Q: The target is a MafI family immunity protein from Propionibacteriales, possibly just one domain: MDLTSYEEIAGQLHGLLIRLDDRLPGKDITLIAEFIDANELGLALEQMADVLSEDEQPLAPDERADMLALVERMQMGNRVAGALRYCPPK

The starting binder is an antibody Fv: VH: EVKLEESGGGLVQPGGSMKLSCAASGFTFSDYWMNWVRQSPEKGLEWVAEIQIEKLGNAIYYAESVKERFTILRDDSKSSVYLQMNSLRAEDTGIYYCSRLKNLRGEDYTFYMDVWGAGTTVTVSS VL: DIQMTQSPTSLSASVGETVTITCRTSENFELLITWYQQKQGKSPQVLVYNNNNLADGVPSRFSGSGSGTQYSLKINSLQPEDFGTYYCQHIYDNPITFGGGTKLEIK

Computed backbone of the complex, before any changes:
């Protein structure tokens, strides 16, 4: 993955943090942002999904799709997709 | 004994309607996500619909081939899940199973259909 | 959507042989695949979940493996009760999908 791709994915993750602000606790927003800033982009997305899943927070179709598109782009496993199955539709 | 029993299948003309029922026993039905899966010689097993639990807003998902024609419903007081099928087509012909989804949180999330009923046959023919 | 292609579509083998059934996926990333067995006239039953974990009561002659785009179910030392149809499944994303099935027949 090249530097431009890292910057694009980080931007998309920061955008998701803004969109999900009302559904993520402040401590988790801080941790996820720290992962993004450290270029731990997979961990950032996994943490985001795990927190949403644990709290069973609702997701709109486009929010779900955008998170799953990042899974595909970063060639991640099933953890995020599995977590998001516990997030009801918005 | 954990058990699922489907009923309501039979012969129906194209364009017709039919309602399938699945009665559950031997477990706390309201804790489990439920699915309908159908089987035909042409396509093998084909997922049809899922309904989750009240805690998750009774979230519902459909296969694209049945969306807007089929409705999945659950009634926790009767430990039952239903499939209302409208505008039936020949390609809807098959054996319809209800299944219980095992779901476990953990390092890897785990999902599989651990209990199946014996199935009920739906035939859509002139 | 993740598409699942099983091979072979059908297979003839003798009791005591070892066979492998393959499920290929349309996506090139790590998946967790579930395998089901369906005996003639019966409903499906889970054999293996998350690629390589045996469901309760499944004999150790069954094993699952795979990564990337290719996942396999291996049956060592076939027994008479192993004949039937086998399906792979992806269930972590919507839509849930099954492979087309592999019918295992006695030779």
């Amino acid at each position: 993955m090249d530097l431009t791709s890292y910057e694009e994915i980080a931007g998309q993750l920061h955008g998701l943090l803004i969109r999900l602000d009302d559904r993520l606790p402040g401590k988790d927003i801080t941790l996820i942002a720290e992962f993004i800033d450290a270029n731990e982009l997979g961990l950032a997305l996994e943490q985001m999904a795990d927190v949403l899943s644990e709290d069973e927070q609702p997701l709109a179709p486009d929010e779900r799709a955008d998170m799953l598109a990042l899974v595909e782009r970063m060639q991640m496993g099933n953890r995020v997709a599995g977590a998001l199955r516990y997030c009801p539709p918005k | 004994e954990v058990k699922l029993e489907e009923s309501g299948g039979g012969l129906v003309q194209p364009g017709g309607s039919m309602k399938l029922s699945c009665a559950a026993s031997g477990f706390t039905f309201s804790d489990y996500w439920m699915n309908w899966v159908r089987q035909s010689p042409e396509k093998g097993l084909e997922w049809v619909a899922e309904i989750q639990i009240e805690k998750l807003g009774n979230a519902i998902y459909y296969a694209e081939s049945v969306k807007e024609r089929f409705t999945i419903l659950r009634d926790d007081s009767k430990s039952s899940v239903y499939l209302q099928m409208n505008s039936l087509r020949a390609e809807d012909t098959g054996i319809y199973y209800c299944s219980r989804l095992k779901n476990l949180r953990g390092e890897d999330y785990t999902f599989y259909m651990d209990v199946w009923g014996a199935g009920t046959t739906v035939t859509v023919s002139s | 959507d993740i598409q699942m292609t099983q091979s072979p579509t059908s297979l003839s083998a003798s009791v005591g042989e070892t066979v492998t059934i393959t499920c290929r996926t349309s996506e090139n990333f790590e998946l967790l695949i579930t395998w089901y067995q369906q005996k003639q006239g019966k409903s499906p039953q889970v054999l293996v979940y998350n690629n390589n974990n045996l469901a309760d009561g499944v004999p150790s002659r069954f094993s699952g493996s795979g990564s990337g785009t290719q996942y396999s179910l291996k049956i060592n030392s076939l027994q008479p009760e192993d004949f039937g149809t086998y399906y792979c499944q992806h269930i972590y994303d919507n839509p849930i999908t099954f492979g087309g099935g592999t019918k295992l027949e006695i030779k």

Where is the site?

A: It spans helices and loops, centred on target Arg85 and Tyr86. Binder residues are marked HC (heavy chain) or LC (light chain), numbered sequentially along each; unmarked residues are the target's. All structures and outcomes here are computational predictions, not measurements.

Q: HC Ala59 touches Pro89, HC Tyr109 hydrogen-bonds to Asp50 and lies against Arg79, Gly82, Ala83 and Tyr86, and HC Phe111 covers Gly82, Arg85 and Tyr86. What happens with HC A59Y, Y109V and F111M?

A: Binding probably deteriorates sharply, and no reliable complex emerges. Losing two aromatic rings may strip the helix of cover, though no edit is isolated.

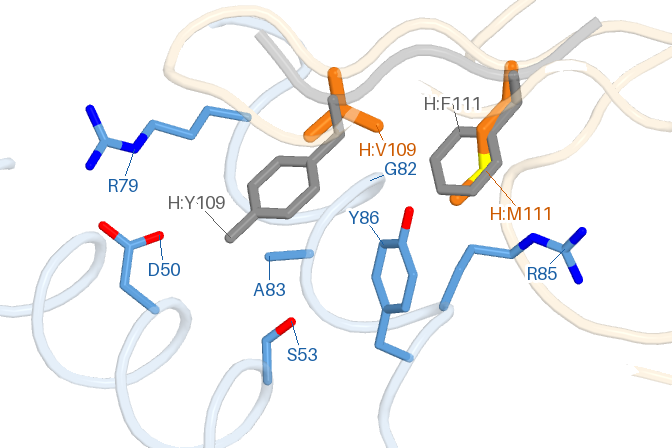
HC Y109V and F111M near target Asp50, Arg85 and Tyr86, with old side chains gray, new ones orange and target residues blue. Throughout, dashed lines are the polar contacts of just the one model drawn; the text follows the consensus of the predictions, so the two can differ.

Q: LC Ile91, in CDR-L3, hydrogen-bonds to Arg85 through its backbone. What consequence does LC I91W have?

A: Predicted binding becomes stronger, making this the current lead. The tryptophan rests on Asn78 and Gly82, and LC Glu30 gains a backbone bond to Asn78, although HC Tyr109 loses Asp50. In this setting, the ring may fill space left by the tiny glycine.

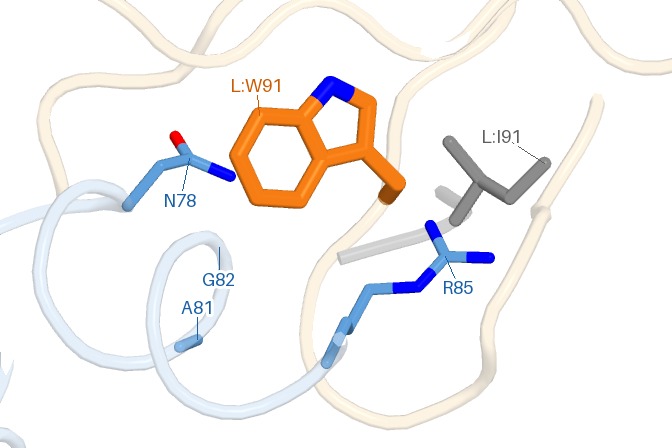
LC I91W near target Asn78, Gly82 and Arg85.

Q: HC Gly57 grazes Pro88, and the HC Leu104 backbone bonds to Tyr86. Are HC G57R and L104R likely to hurt?

A: No, the interaction probably stays about the same, so neither is kept. HC Arg57 lies against Pro58 and Pro88, while HC Arg104 only brushes Tyr86. Gain and loss may cancel.

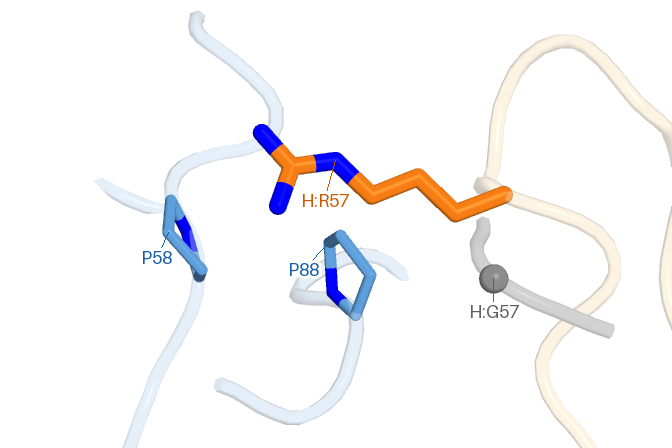
HC G57R near target Pro58 and Pro88.

Q: HC Trp33 covers Arg85 and Tyr86, HC Arg105 bonds to Ser53 and pairs with Glu56, and LC Tyr92 touches Val71, Glu72 and Ala81. Do HC W33E, HC R105M and LC Y92N reduce affinity?

A: Yes, predicted affinity falls greatly, with no dependable placement. Removing two rings and a salt bridge together is plausibly too much.

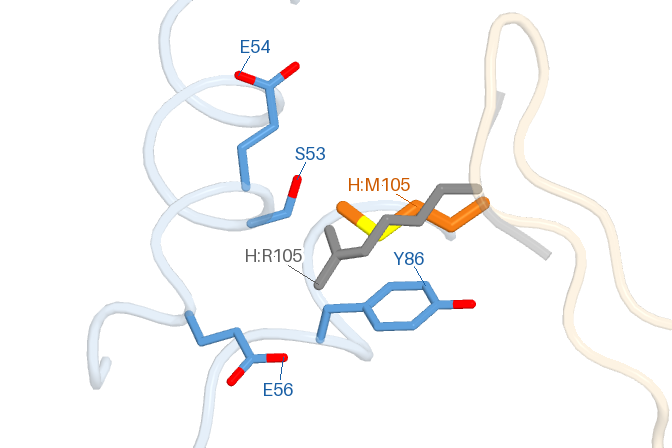
HC R105M near target Ser53, Glu54, Glu56 and Tyr86.

Q: In CDR-H3, HC Leu104 and HC Phe111 contact Tyr86, and HC Asp108 skims Arg79. If I introduce HC L104P, D108L and F111L, does binding go down?

A: Yes, it is expected to drop steeply, and the docking becomes uncertain. Proline may distort the loop, and leucine may replace the ring poorly.

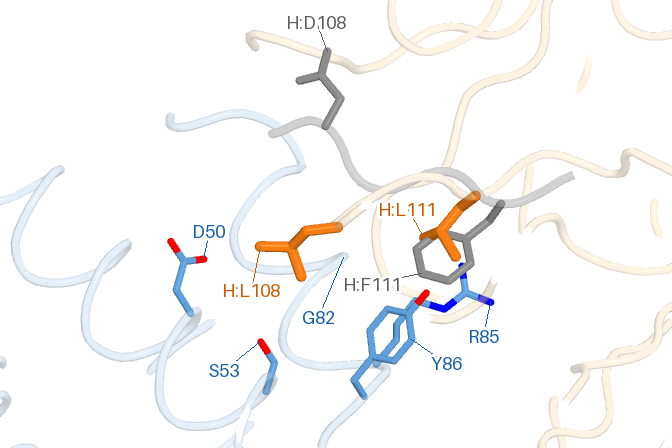
HC F111L and D108L near target Asp50, Arg85 and Tyr86.

Q: HC Asn103 hydrogen-bonds to Tyr86 and leans against it. Is HC N103S a gain, a loss or neutral?

A: About neutral in the prediction, and it is not kept. Serine hardly reaches Tyr86, suggesting that this bond is dispensable.

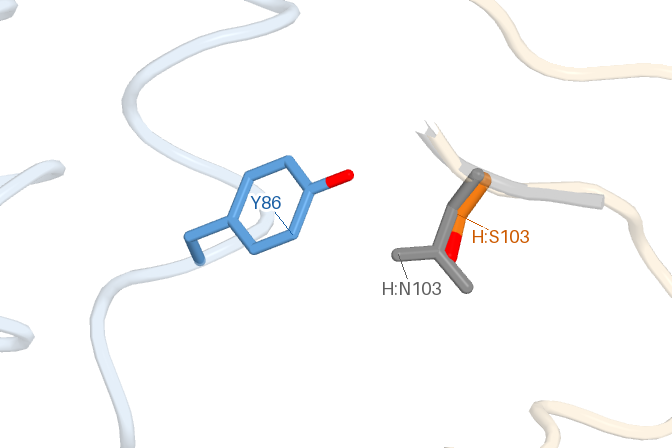
HC N103S near target Tyr86.

Q: HC Glu50, in CDR-H2, forms a salt bridge with Arg85. What happens with HC E50Y?

A: Binding probably deteriorates severely, leaving no trustworthy arrangement. This lone edit suggests that Arg85 needs its acidic partner, though tyrosine's bulk could also interfere.

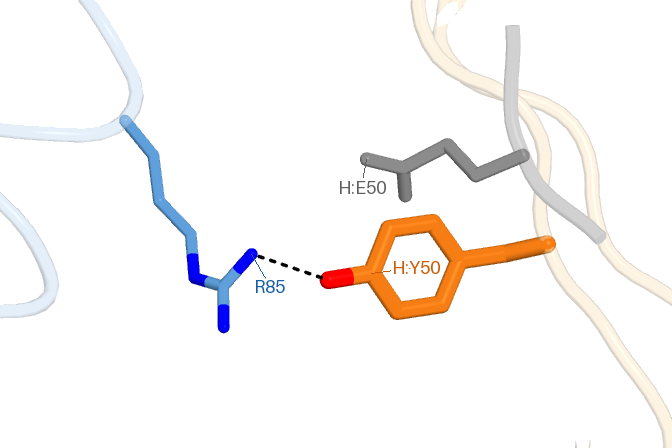
HC E50Y near target Arg85.

Q: HC Leu56 touches Glu56 and Tyr86, while LC Leu31 grazes Asn78. What follows from HC L56V with LC L31K?

A: Modelled binding becomes much weaker. The valine loses Tyr86; the lysine engages Asn78, but LC Glu30 loses its bond there. Valine may be too short, although either edit could be responsible.

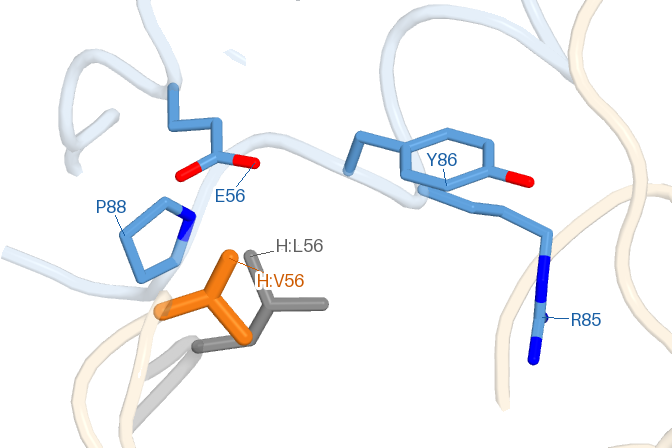
HC L56V near target Glu56 and Tyr86.

Q: HC Asn103 and HC Tyr109 both touch Tyr86, and LC Glu30 has that backbone bond to Asn78. Would HC N103K, HC Y109K and LC E30I hurt?

A: Yes, they are predicted to hurt badly, and no convincing complex forms. Lysines may be poorly suited to this surface near the positive Arg79 and Arg85.

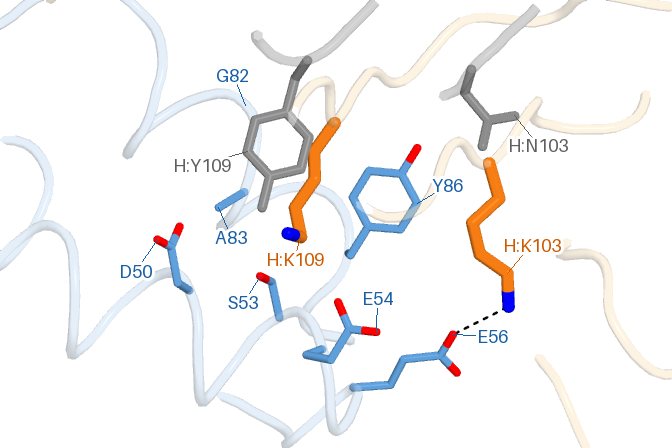
HC Y109K and N103K near target Asp50, Gly82 and Tyr86.

Q: HC Ile53 has no lasting target contact, and HC Asn103 bonds to Tyr86. Do HC I53T and N103S reduce affinity?

A: No, computed affinity stays roughly as is, and neither is kept. The threonine remains out of contact and the serine again just brushes Tyr86, so apparently little of value changes.

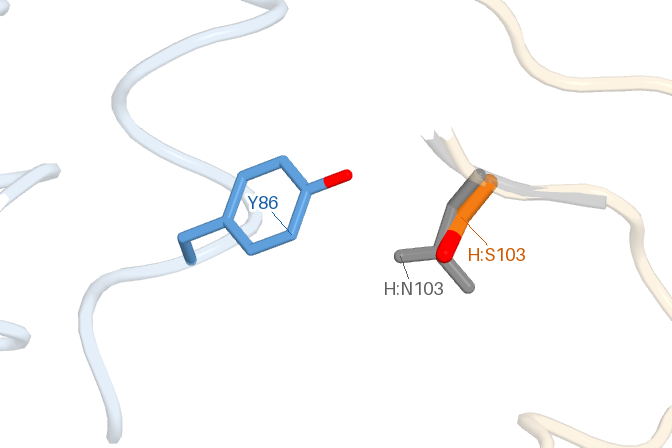
HC N103S beside target Tyr86.

Q: HC Leu104 bonds to Tyr86, and LC Trp91 rests on Asn78 and Gly82. With HC L104I and LC W91L, does binding go down?

A: Yes, predicted binding drops. HC Ile104 loses the backbone bond, and LC Leu91 trades the ring's packing for a backbone bond to Asn78. Either loss could matter.

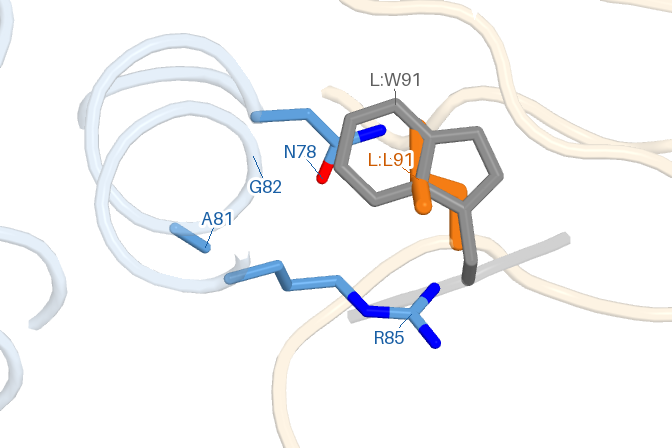
LC W91L near target Asn78 and Gly82.

Q: HC Leu104 has its Tyr86 bond, and HC Phe111 covers Gly82, Arg85 and Tyr86. Is HC L104Y with F111W a gain, a loss or neutral?

A: A large predicted loss. The tryptophan keeps the same partners, the tyrosine scarcely meets Tyr86, and LC Pro95 loses its bond to Arg85. These contacts explain little; perhaps the larger ring crowds the helix.

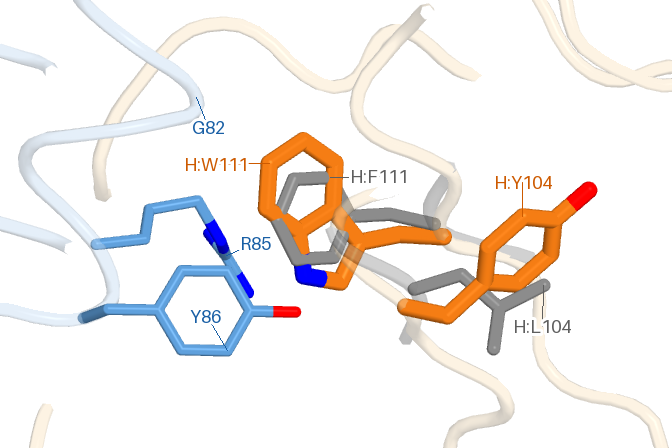
HC F111W and L104Y near target Gly82, Arg85 and Tyr86.

Q: HC Leu101 skims Arg85, HC Arg105 holds Ser53, Glu56 and Tyr86, and LC Glu30 bonds to Asn78. What happens with HC L101W, HC R105N and LC E30H?

A: Binding probably deteriorates greatly, with no clear binding geometry. Asparagine lacks arginine's reach and charge, which is one plausible cause.

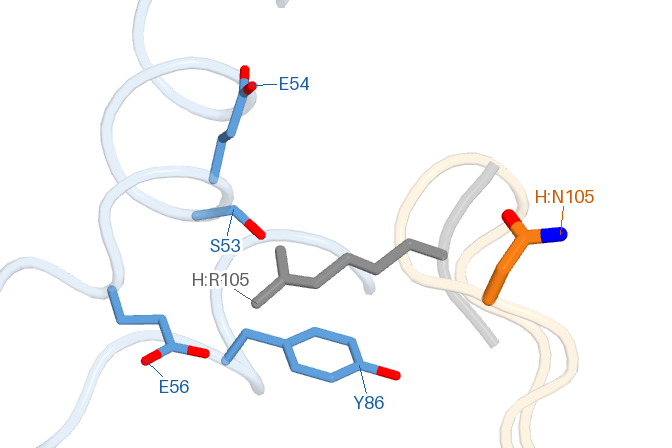
HC R105N near target Ser53, Glu54 and Glu56.

Q: HC Gly57 grazes Pro88, and the LC Pro95 backbone bonds to Arg85. What consequence do HC G57R and LC P95Q have?

A: Predicted binding becomes stronger, and both join LC I91W in the current lead. HC Arg57 lies on Pro58 and Pro88 and bonds to the Pro89 backbone. LC Gln95 makes no lasting contact, but LC Asp93 gains a salt bridge with Arg64 and touches Leu68. Removing proline may let CDR-L3 resettle, though neither edit is tested alone.

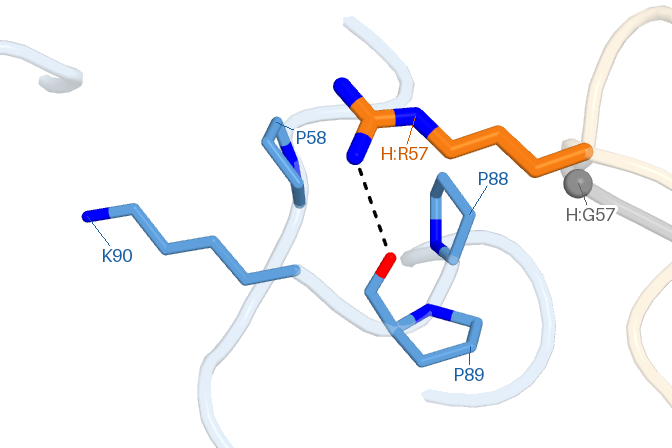
HC G57R near target Pro58, Pro88 and Pro89.

Q: HC Glu50 pairs with Arg85, and LC Asp93 with Arg64. Are HC E50A and LC D93I likely to hurt?

A: Yes, the expected damage is large. Both salt bridges vanish, although the isoleucine retains the Leu68 contact and a backbone bond to Arg85. Packing apparently cannot replace the charge pairing.

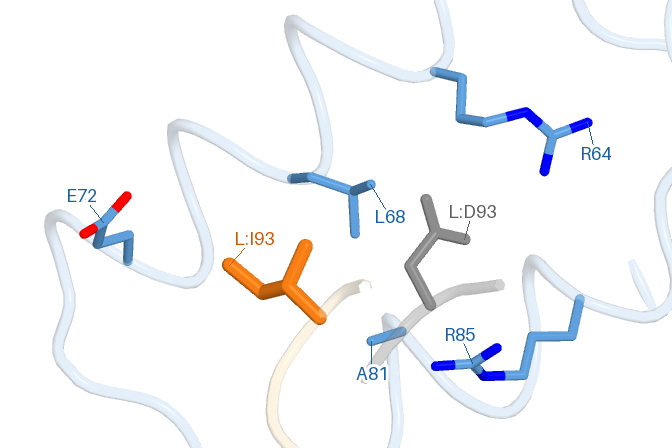
LC D93I near target Arg64, Leu68 and Arg85.

Q: HC Leu104 now only brushes Tyr86, LC Phe29 touches Val71, Gln75 and Gly77, and LC Trp91 engages Asn78 and Gly82. Do HC L104Y, LC F29H and LC W91I reduce affinity?

A: No, they raise predicted affinity, and this design becomes the current lead. The HC Tyr104 backbone bonds to Tyr86, LC Ile91 rests on Arg85, and LC His29 merely skims Glu72 and Met76. HC Tyr109 regains Asp50 and adds packing against Ser53 and Arg79. A better-seated CDR-H3 may outweigh the lost light-chain packing, so the value of LC Trp91 seems to depend on its surroundings.

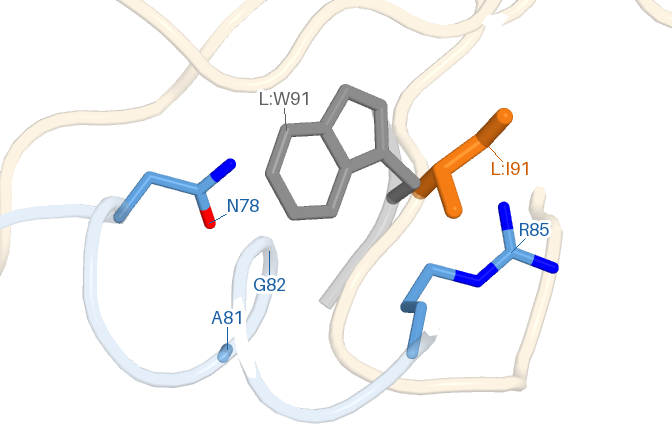
LC W91I near target Asn78, Gly82 and Arg85.

Q: Which design is best overall?

A: That one, predicted to bind far better than the start, with a confident interface. It carries HC G57R, HC L104Y, LC F29H and LC P95Q, with LC Ile91 restored: VH: EVKLEESGGGLVQPGGSMKLSCAASGFTFSDYWMNWVRQSPEKGLEWVAEIQIEKLRNAIYYAESVKERFTILRDDSKSSVYLQMNSLRAEDTGIYYCSRLKNYRGEDYTFYMDVWGAGTTVTVSS VL: DIQMTQSPTSLSASVGETVTITCRTSENHELLITWYQQKQGKSPQVLVYNNNNLADGVPSRFSGSGSGTQYSLKINSLQPEDFGTYYCQHIYDNQITFGGGTKLEIK

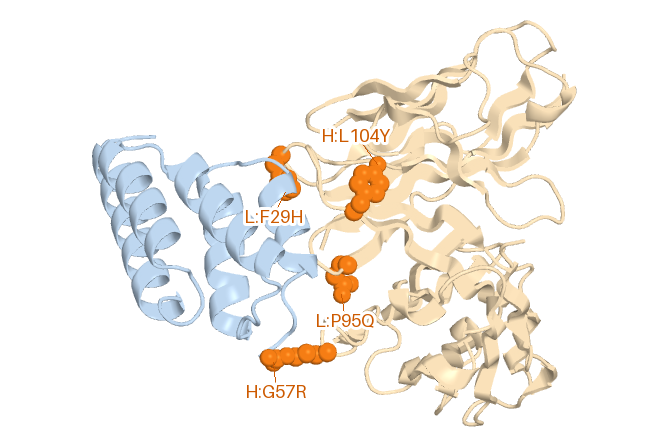
The final complex, with the target pale blue, the binder pale orange and side chains differing from the start as orange spheres.

Q: What does this target want from a binder?

A: The predictions favor aromatic cover around Gly82, Arg85 and Tyr86 from HC Trp33, HC Tyr109 and HC Phe111, with HC Leu56 alongside. They also favor complementary charges: HC Glu50 for Arg85, LC Asp93 for Arg64, and HC Arg105 for Glu54 and Glu56. At the edge, the long HC Arg57 reaches the target's prolines.

HC position 103 tolerates serine, while preferences at HC 104 and LC 91 appear to depend on context. Designs that remove the salt bridges or replace the central rings fare poorly, although among those positions only HC Glu50 is edited alone.